The target is subtilisin inhibitor 1 from Solanoideae.

Target sequence: MESEKCQCSQYQQYKYNEKSPKTWPELVGLLGDEAAKVIQAEIPNLQIIQIIHPPWALTQDLRDSRVRILVDRFNRVSMPPSIG

Starting minibinder: NHHSNLSPEEKKRIVKRLEKILDELYAIQQILAMMNKEEPSEELMEMMMMTAGMIQGVNMMIEYVEHDA

Backbone model:
């Protein structure tokens, strides 16, 4: 019953689920730049992708068209990226 | 504020060990992600989330050791 035969609709459905912000746990461990490419390909109209290095000083605002990718000191994604 | 009683050398040894743990956790996460891509399941997703939590915890400890006053 896992995922029927829906391709491009999966992408649109993901974007419209505002109550459950999209996350990418599968990208943890990739290099930050590689993760950014994957996210941009999934959401071509995403306005802001930021790679954030330690000490991870983040603003407390939330944005619908932003993904912040937190990386460790070796540029590996250190937590699931998310819309916000 | 907590003053650290650890020498720079002691901090370096702890961080080196934590970095080795990180390498193993990242490798596990890559395996889980590959398996979930081939055959998606809630079990694999839960395991990826748990592994990500451990990675976050280890990274936080590295930052604490490197940057406490």
């Amino acid at each position: 019953m896992e995922s029927e035969k829906c391709q491009c609709s999966q992408y649109q459905q993901y974007k419209y689920n505002e109550k459950s912000p999209k996350t990418w746990p599968e990208l943890v461990g990739l290099l930050g730049d590689e993760a950014a490419k994957v996210i941009q390909a999934e959401i071509p109209n995403l306005q802001i992708i930021q790679i954030i290095h330690p000490p991870w000083a983040l603003t407390q605002d939330l944005r619908d068209s932003r993904v912040r990718i937190l990386v460790d000191r070796f540029n590996r994604v250190s937590m699931p990226p998310s819309i916000g | 504020n907590h003053h650290s009683n650890l020498s720079p050398e002691e901090k370096k040894r702890i961080v080196k060990r934590l970095e080795k743990i990180l390498d193993e956790l990242y490798a596990i996460q890559q395996i889980l992600a590959m398996m979930n891509k081939e055959e998606p399941s809630e079990e694999l997703m839960e395991m990826m989330m748990m592994t990500a939590g451990m990675i976050q915890g280890v990274n936080m400890m590295i930052e604490y050791v490197e940057h406490d006053a």

All structures and binding changes here come from computed predictions of the interface, not from measurements.

The first mutant has methionine in place of the binder's Gln29 and glycine in place of Pro40, and its predicted binding strength seems level with the running best, the starting design. On helix 1, Gln29 hydrogen-bonds to the backbone of target Pro25 and rests against target Val28. Methionine keeps only the Val28 contact, though a new hydrogen bond from binder Tyr26 to target Ser78 may compensate. Position 40, in a loop, makes no lasting contact either way.

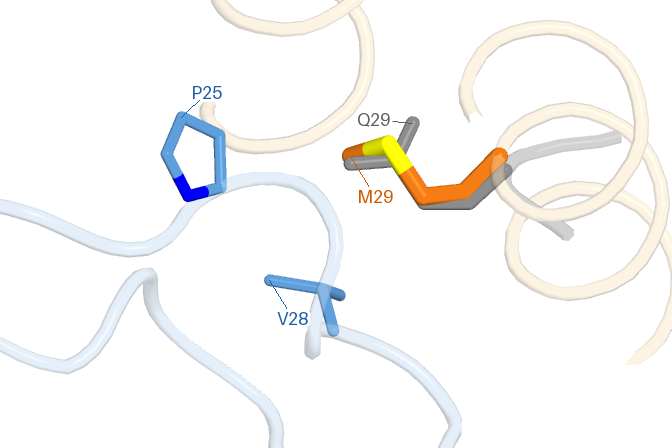
Methionine in place of Gln29 near target Pro25 and Val28, with the old side chain gray, the new one orange and target residues blue. Each close-up shows one of several predicted models, with close polar atoms joined by dashes; only those that persist from model to model count as bonds in the text.

With arginine in place of Glu19 on helix 1, the binder is predicted to bind more loosely. Glu19 forms a salt bridge with target Arg73 and lies against target Phe74. The mutant has no reliable modelled pose, but a positive charge facing Arg73 plausibly turns attraction into repulsion.

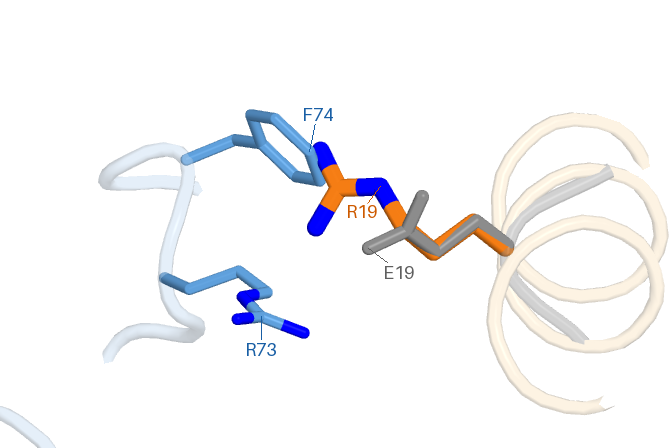
Arginine in place of Glu19, overlaid on the earlier pose beside target Arg73 and Phe74.

Glutamine in place of Glu19, together with methionine in place of Gln29, is expected to be detrimental relative to the running best. The binder's placement is uncertain. Since the methionine is tolerated in the first mutant, suspicion falls on the neutral Gln19, which cannot form a salt bridge with target Arg73.

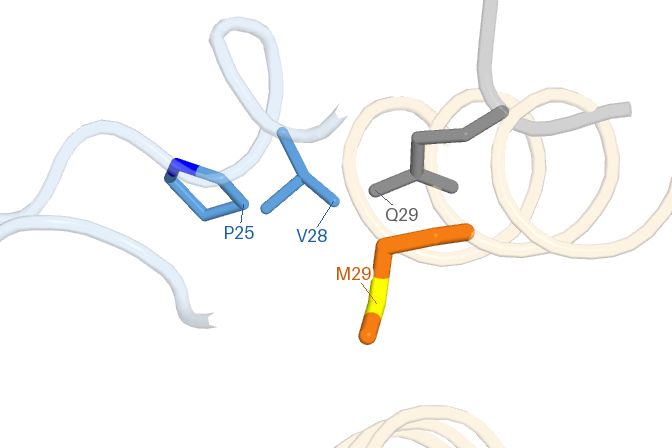
Methionine in place of Gln29, with target Pro25 and Val28.

Computed binding with glycine in place of the binder's Gln56, on helix 2, seems weaker than for the running best. No dependable pose emerges. Glycine removes the side chain that touches target Met79 and tends to destabilize helices, and either effect could matter.

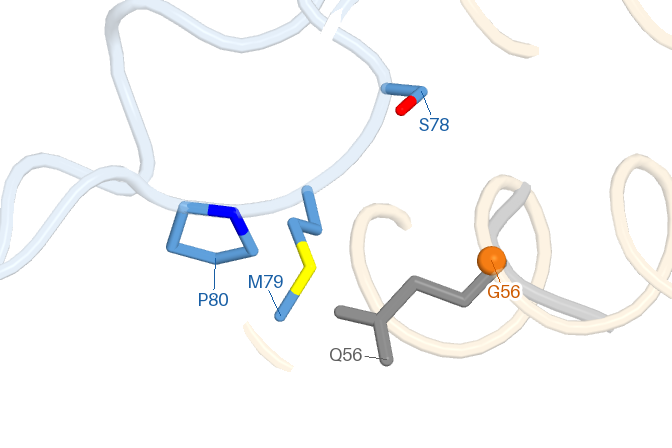
Glycine in place of Gln56, overlaid on the earlier pose near target Ser78, Met79 and Pro80.

With asparagine in place of Asp23 on helix 1, the binder is expected to bind as before. The salt bridge to target Arg76 disappears, while binder Leu22 picks up target Phe74. This charge pair appears more dispensable than the one at Glu19.

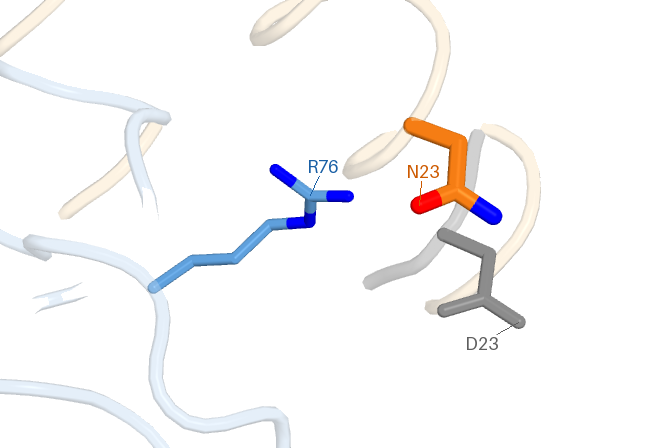
Asparagine in place of Asp23, with target Arg76.

Arginine in place of Tyr26 plus histidine in place of Asn59 is predicted to be detrimental to binding. Tyr26, on helix 1, lies against target Val28, Gly29 and Arg76 and hydrogen-bonds to Asp72, whereas Asn59 on helix 2 only grazes the target. The mutant cannot be placed with confidence. Losing the ring and putting a positive charge near target Arg76 may be the problem, although the histidine could contribute.

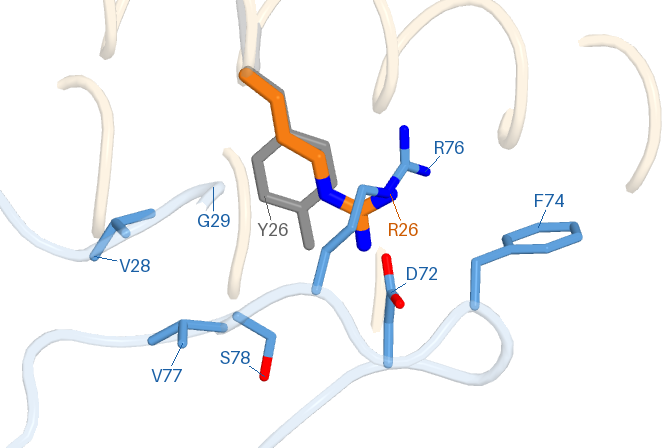
Arginine in place of Tyr26, overlaid on the earlier pose among target residues including Val28, Gly29, Asp72 and Arg76.

Modelled binding with leucine in place of Gln56 seems level with the running best. Leucine trades target Met79 for the target's Trp56, which in turn loses its contact with binder Glu63. Set beside the glycine result, this suggests that the position needs a side chain, though not necessarily a polar one.

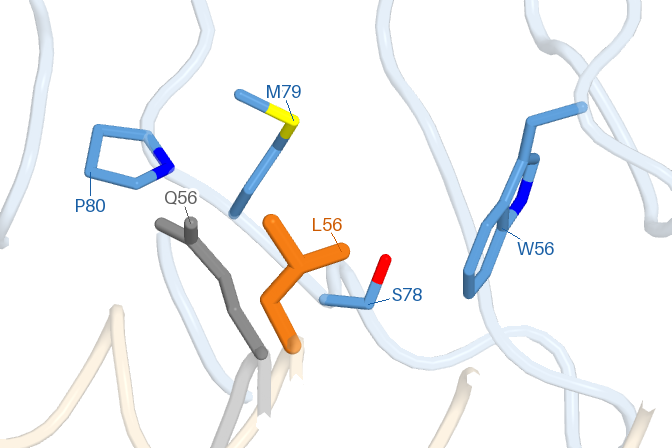
Leucine in place of binder Gln56, with target Trp56, Ser78, Met79 and Pro80.

With glutamate in place of Asp23, the binder is predicted to hold on about as well as before. The charge is kept, yet the longer side chain does not maintain the salt bridge to target Arg76, again suggesting that this pair adds little. The starting design remains the running best.

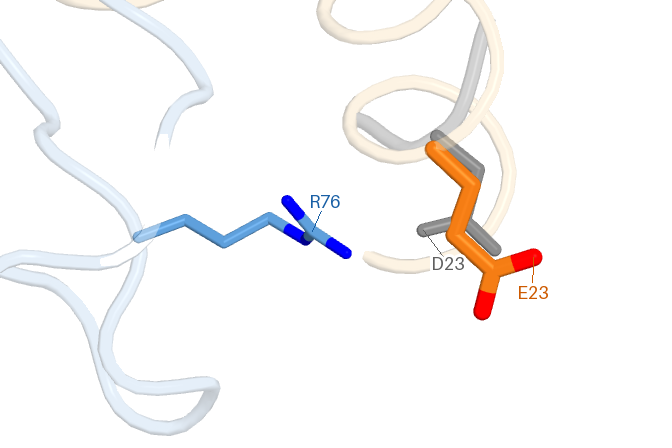
Glutamate in place of Asp23, with target Arg76.

Valine in place of Ala33, combined with tyrosine in place of Asp68, is predicted to be beneficial for binding. Position 33 on helix 1 touches target Glu26 before and after, while position 68 on helix 2 has no stable contact in either form. Binder Tyr26 gains a hydrogen bond to the backbone of target Val77 and binder Asn59 meets target Ser78, but binder Met45 and Met49 let go of target Pro25 and Pro80, respectively. Valine's extra bulk may help, though the two substitutions cannot be separated. Both are carried forward.

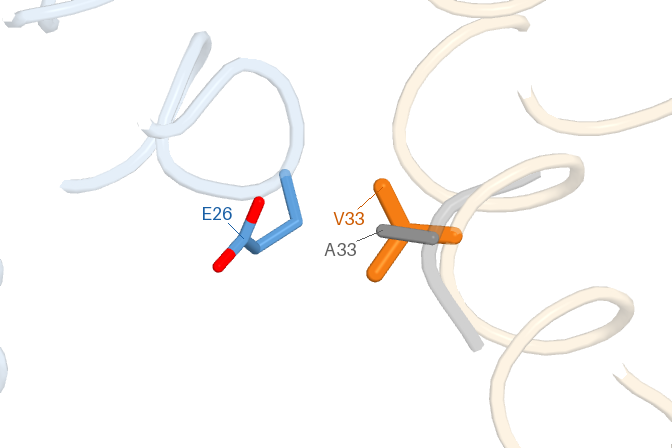
Valine in place of Ala33, with target Glu26.

Predicted binding strength with asparagine in place of Gln29 seems far higher than for the running best. Shorter by one methylene, the side chain moves its hydrogen bond from the backbone of target Pro25 to that of Val28, which it still leans on. Binder Met45 and Met48 now reach target Pro25, and Met49 regains target Pro80, although binder Ile55 and Asn59 give up some packing. The shorter amide may let the helices seat better against these prolines. This mutant becomes the running best.

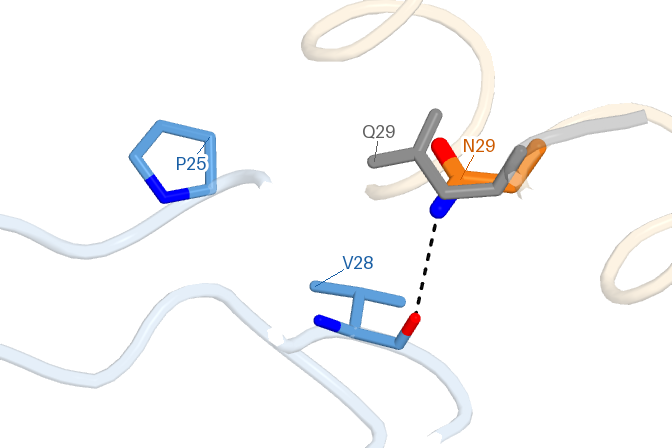
Asparagine in place of Gln29, with target Pro25 and Val28.

With glutamine in place of Tyr26 and aspartate in place of Glu63, the binder is expected to bind far more loosely. There is no trustworthy pose to inspect. Glutamine lacks the broad ring that spans target Val28, Gly29, Asp72 and Arg76, and aspartate on helix 2 may fall short of target Pro54 and Trp56, which Glu63 reaches. Either could be responsible.

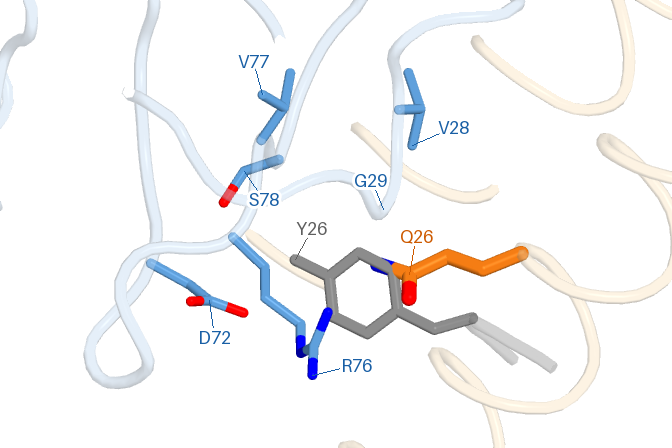
Glutamine in place of Tyr26, with target residues including Val28, Asp72, Arg76 and Val77.

Tryptophan in place of Asn29 along with histidine in place of Ile55 is computed to be strongly detrimental. The bound arrangement is unclear. A bulky indole probably cannot reproduce asparagine's close hydrogen bond to the backbone of target Val28, and histidine changes both shape and polarity where Ile55, on helix 2, meets target Ser78.

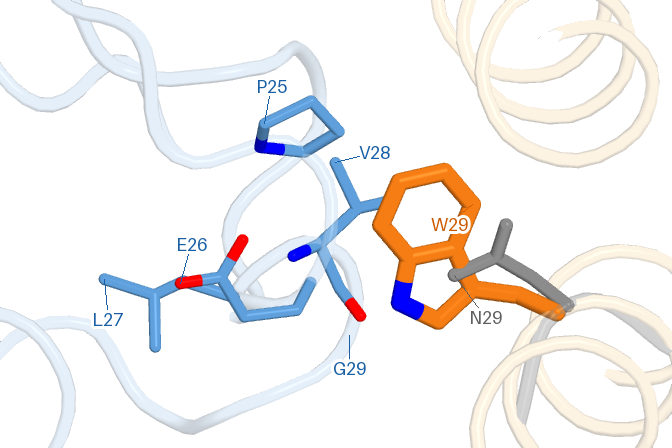
Tryptophan in place of Asn29, overlaid on the earlier pose beside target Pro25 through Gly29.

Modelled binding with leucine in place of Ile55 seems far weaker than for the running best. Both isomers touch target Ser78. Binder Met48 loses target Glu26 and binder Glu63 loses target Trp56, while the binder's Tyr26 and Asn59 gain hydrogen bonds. These mixed changes do not explain so large a drop, though isoleucine's branching may matter to how the helix sits.

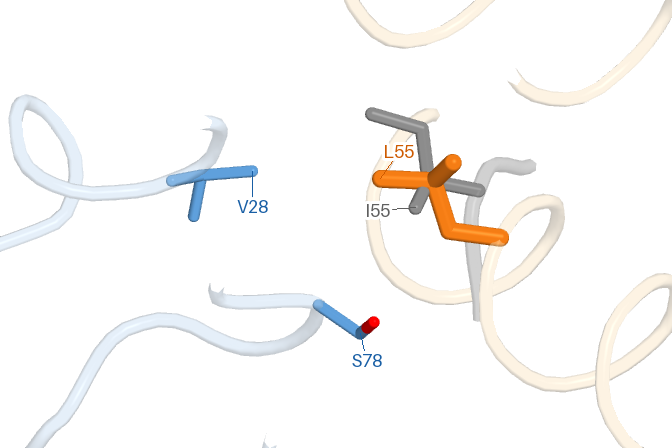
Leucine in place of Ile55, with target Val28 and Ser78.

With isoleucine in place of Tyr26 and arginine in place of Asn29, the binder is predicted to bind much more loosely. No convincing complex emerges. Isoleucine cannot make tyrosine's hydrogen bonds to target Asp72 and Val77, and arginine is probably too long to mimic asparagine at target Val28.

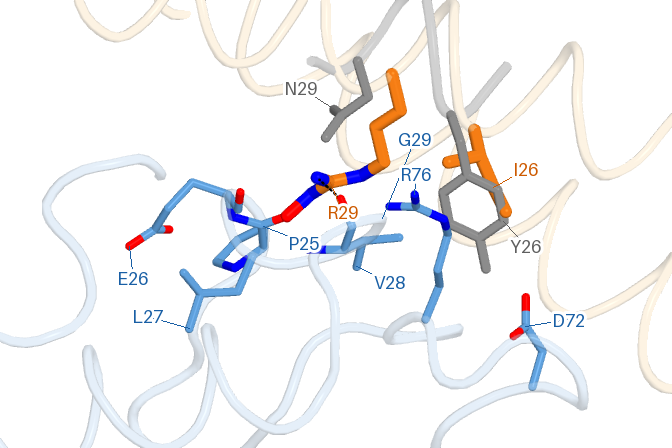
Isoleucine in place of Tyr26 and arginine in place of Asn29, with target Pro25 through Gly29, Asp72 and Arg76.

Phenylalanine in place of Gln56 is expected to be neutral relative to the running best. In this design the glutamine hydrogen-bonds to target Ser78 and touches Met79. The ring spreads across target Trp56, Leu70, Ser78 and Met79, but the wider packing may only repay the lost hydrogen bond. Glutamine stays.

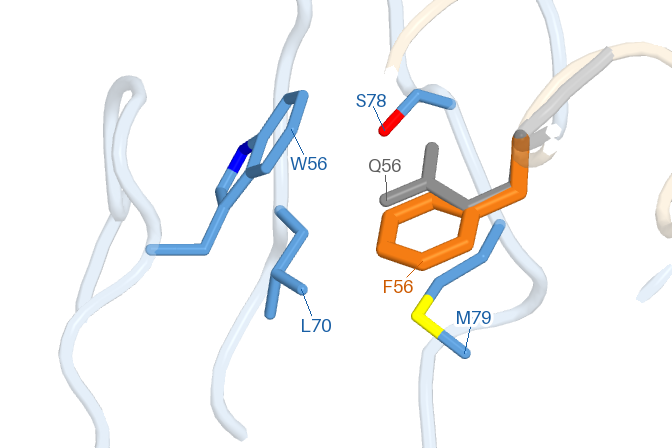
Phenylalanine in place of binder Gln56, with the old binder overlaid on the new pose near target Trp56, Leu70, Ser78 and Met79.

Computed binding strength with tyrosine in place of Leu22 and aspartate in place of Tyr26 seems far lower than for the running best. Leu22, on helix 1, only brushes target Asp72 and Arg76, and the mutant's pose is unresolved. Aspartate removes the ring at 26 and may repel target Asp72, while the larger residue at 22 could add crowding.

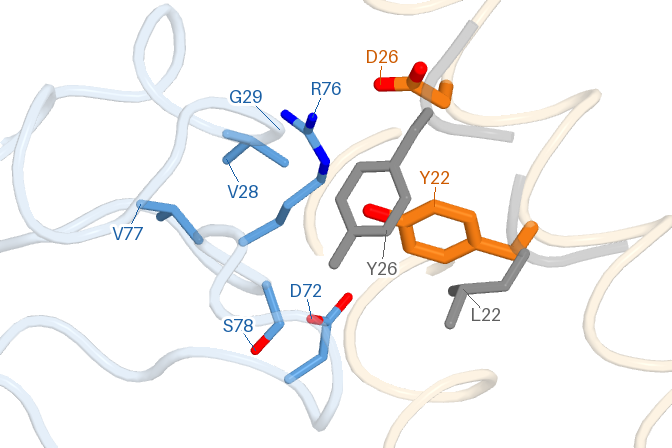
Aspartate in place of Tyr26 and tyrosine in place of Leu22, with target residues including Val28, Asp72 and Arg76.

With lysine in place of Met34 on helix 1, the binder is predicted to bind tighter. Neither residue has a persistent contact with the target, so the contacts do not explain the gain. Lysine might suit the helix surface better or help through longer-range electrostatics. The substitution joins the running best.

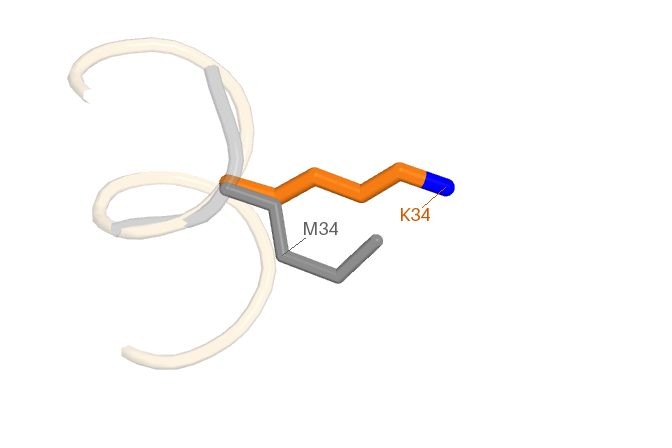
Lysine in place of Met34, with no target residue close enough to draw.

Arginine in place of Ala52 on helix 2 is predicted to be strongly detrimental to binding. Both residues contact target Pro80, but the mutant loses the salt bridge from binder Glu19 to target Arg73 and the packing of binder Tyr26 against target Asp72. Binder Asn29 also switches its hydrogen bond from the backbone of target Val28 to Pro25. The large side chain seems to shift the binder, and new contacts from its Leu22 and Gln30 apparently do not make up for that.

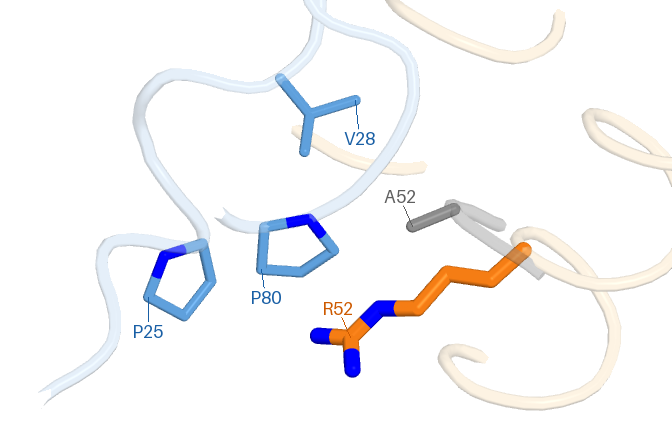
Arginine in place of Ala52, with target Pro25, Val28 and Pro80.

The best design overall has asparagine in place of Gln29, valine in place of Ala33, lysine in place of Met34 and tyrosine in place of Asp68. Its interface is confidently modelled, and it is predicted to bind far better than the start.

Final sequence: NHHSNLSPEEKKRIVKRLEKILDELYAINQILVKMNKEEPSEELMEMMMMTAGMIQGVNMMIEYVEHYA

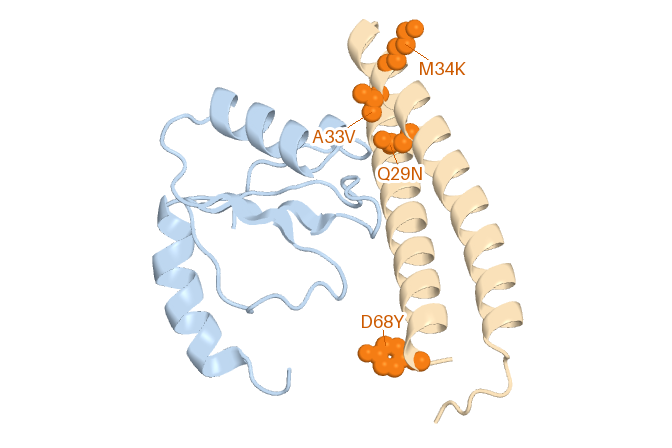
The whole final complex, with the target pale blue, the binder pale orange and the side chains that differ from the start as orange spheres.

On binder helix 1, the predictions favor a negative charge at 19 facing target Arg73, and a short amide at 29 that hydrogen-bonds to the backbone of target Val28. They also favor tyrosine at 26, spanning target Val28, Gly29, Asp72 and Arg76. Every mutant lacking it fares worse, though each carries a second substitution. Lysine at 34 helps without a steady contact, Val33 and Tyr68 are supported only as a pair, and position 23 can do without its salt bridge.

On helix 2, the favored design lays methionines 45, 48 and 49 over the target's Pro25, Glu26 and Pro80 patch, although these methionines are never varied. It keeps a small alanine at 52 against target Pro80 and isoleucine at 55 against target Ser78, while position 56 accepts glutamine, leucine or phenylalanine. The predictions argue against a positive charge at 19, bulky arginine at 52, glycine at 56 and even the seemingly conservative leucine at 55.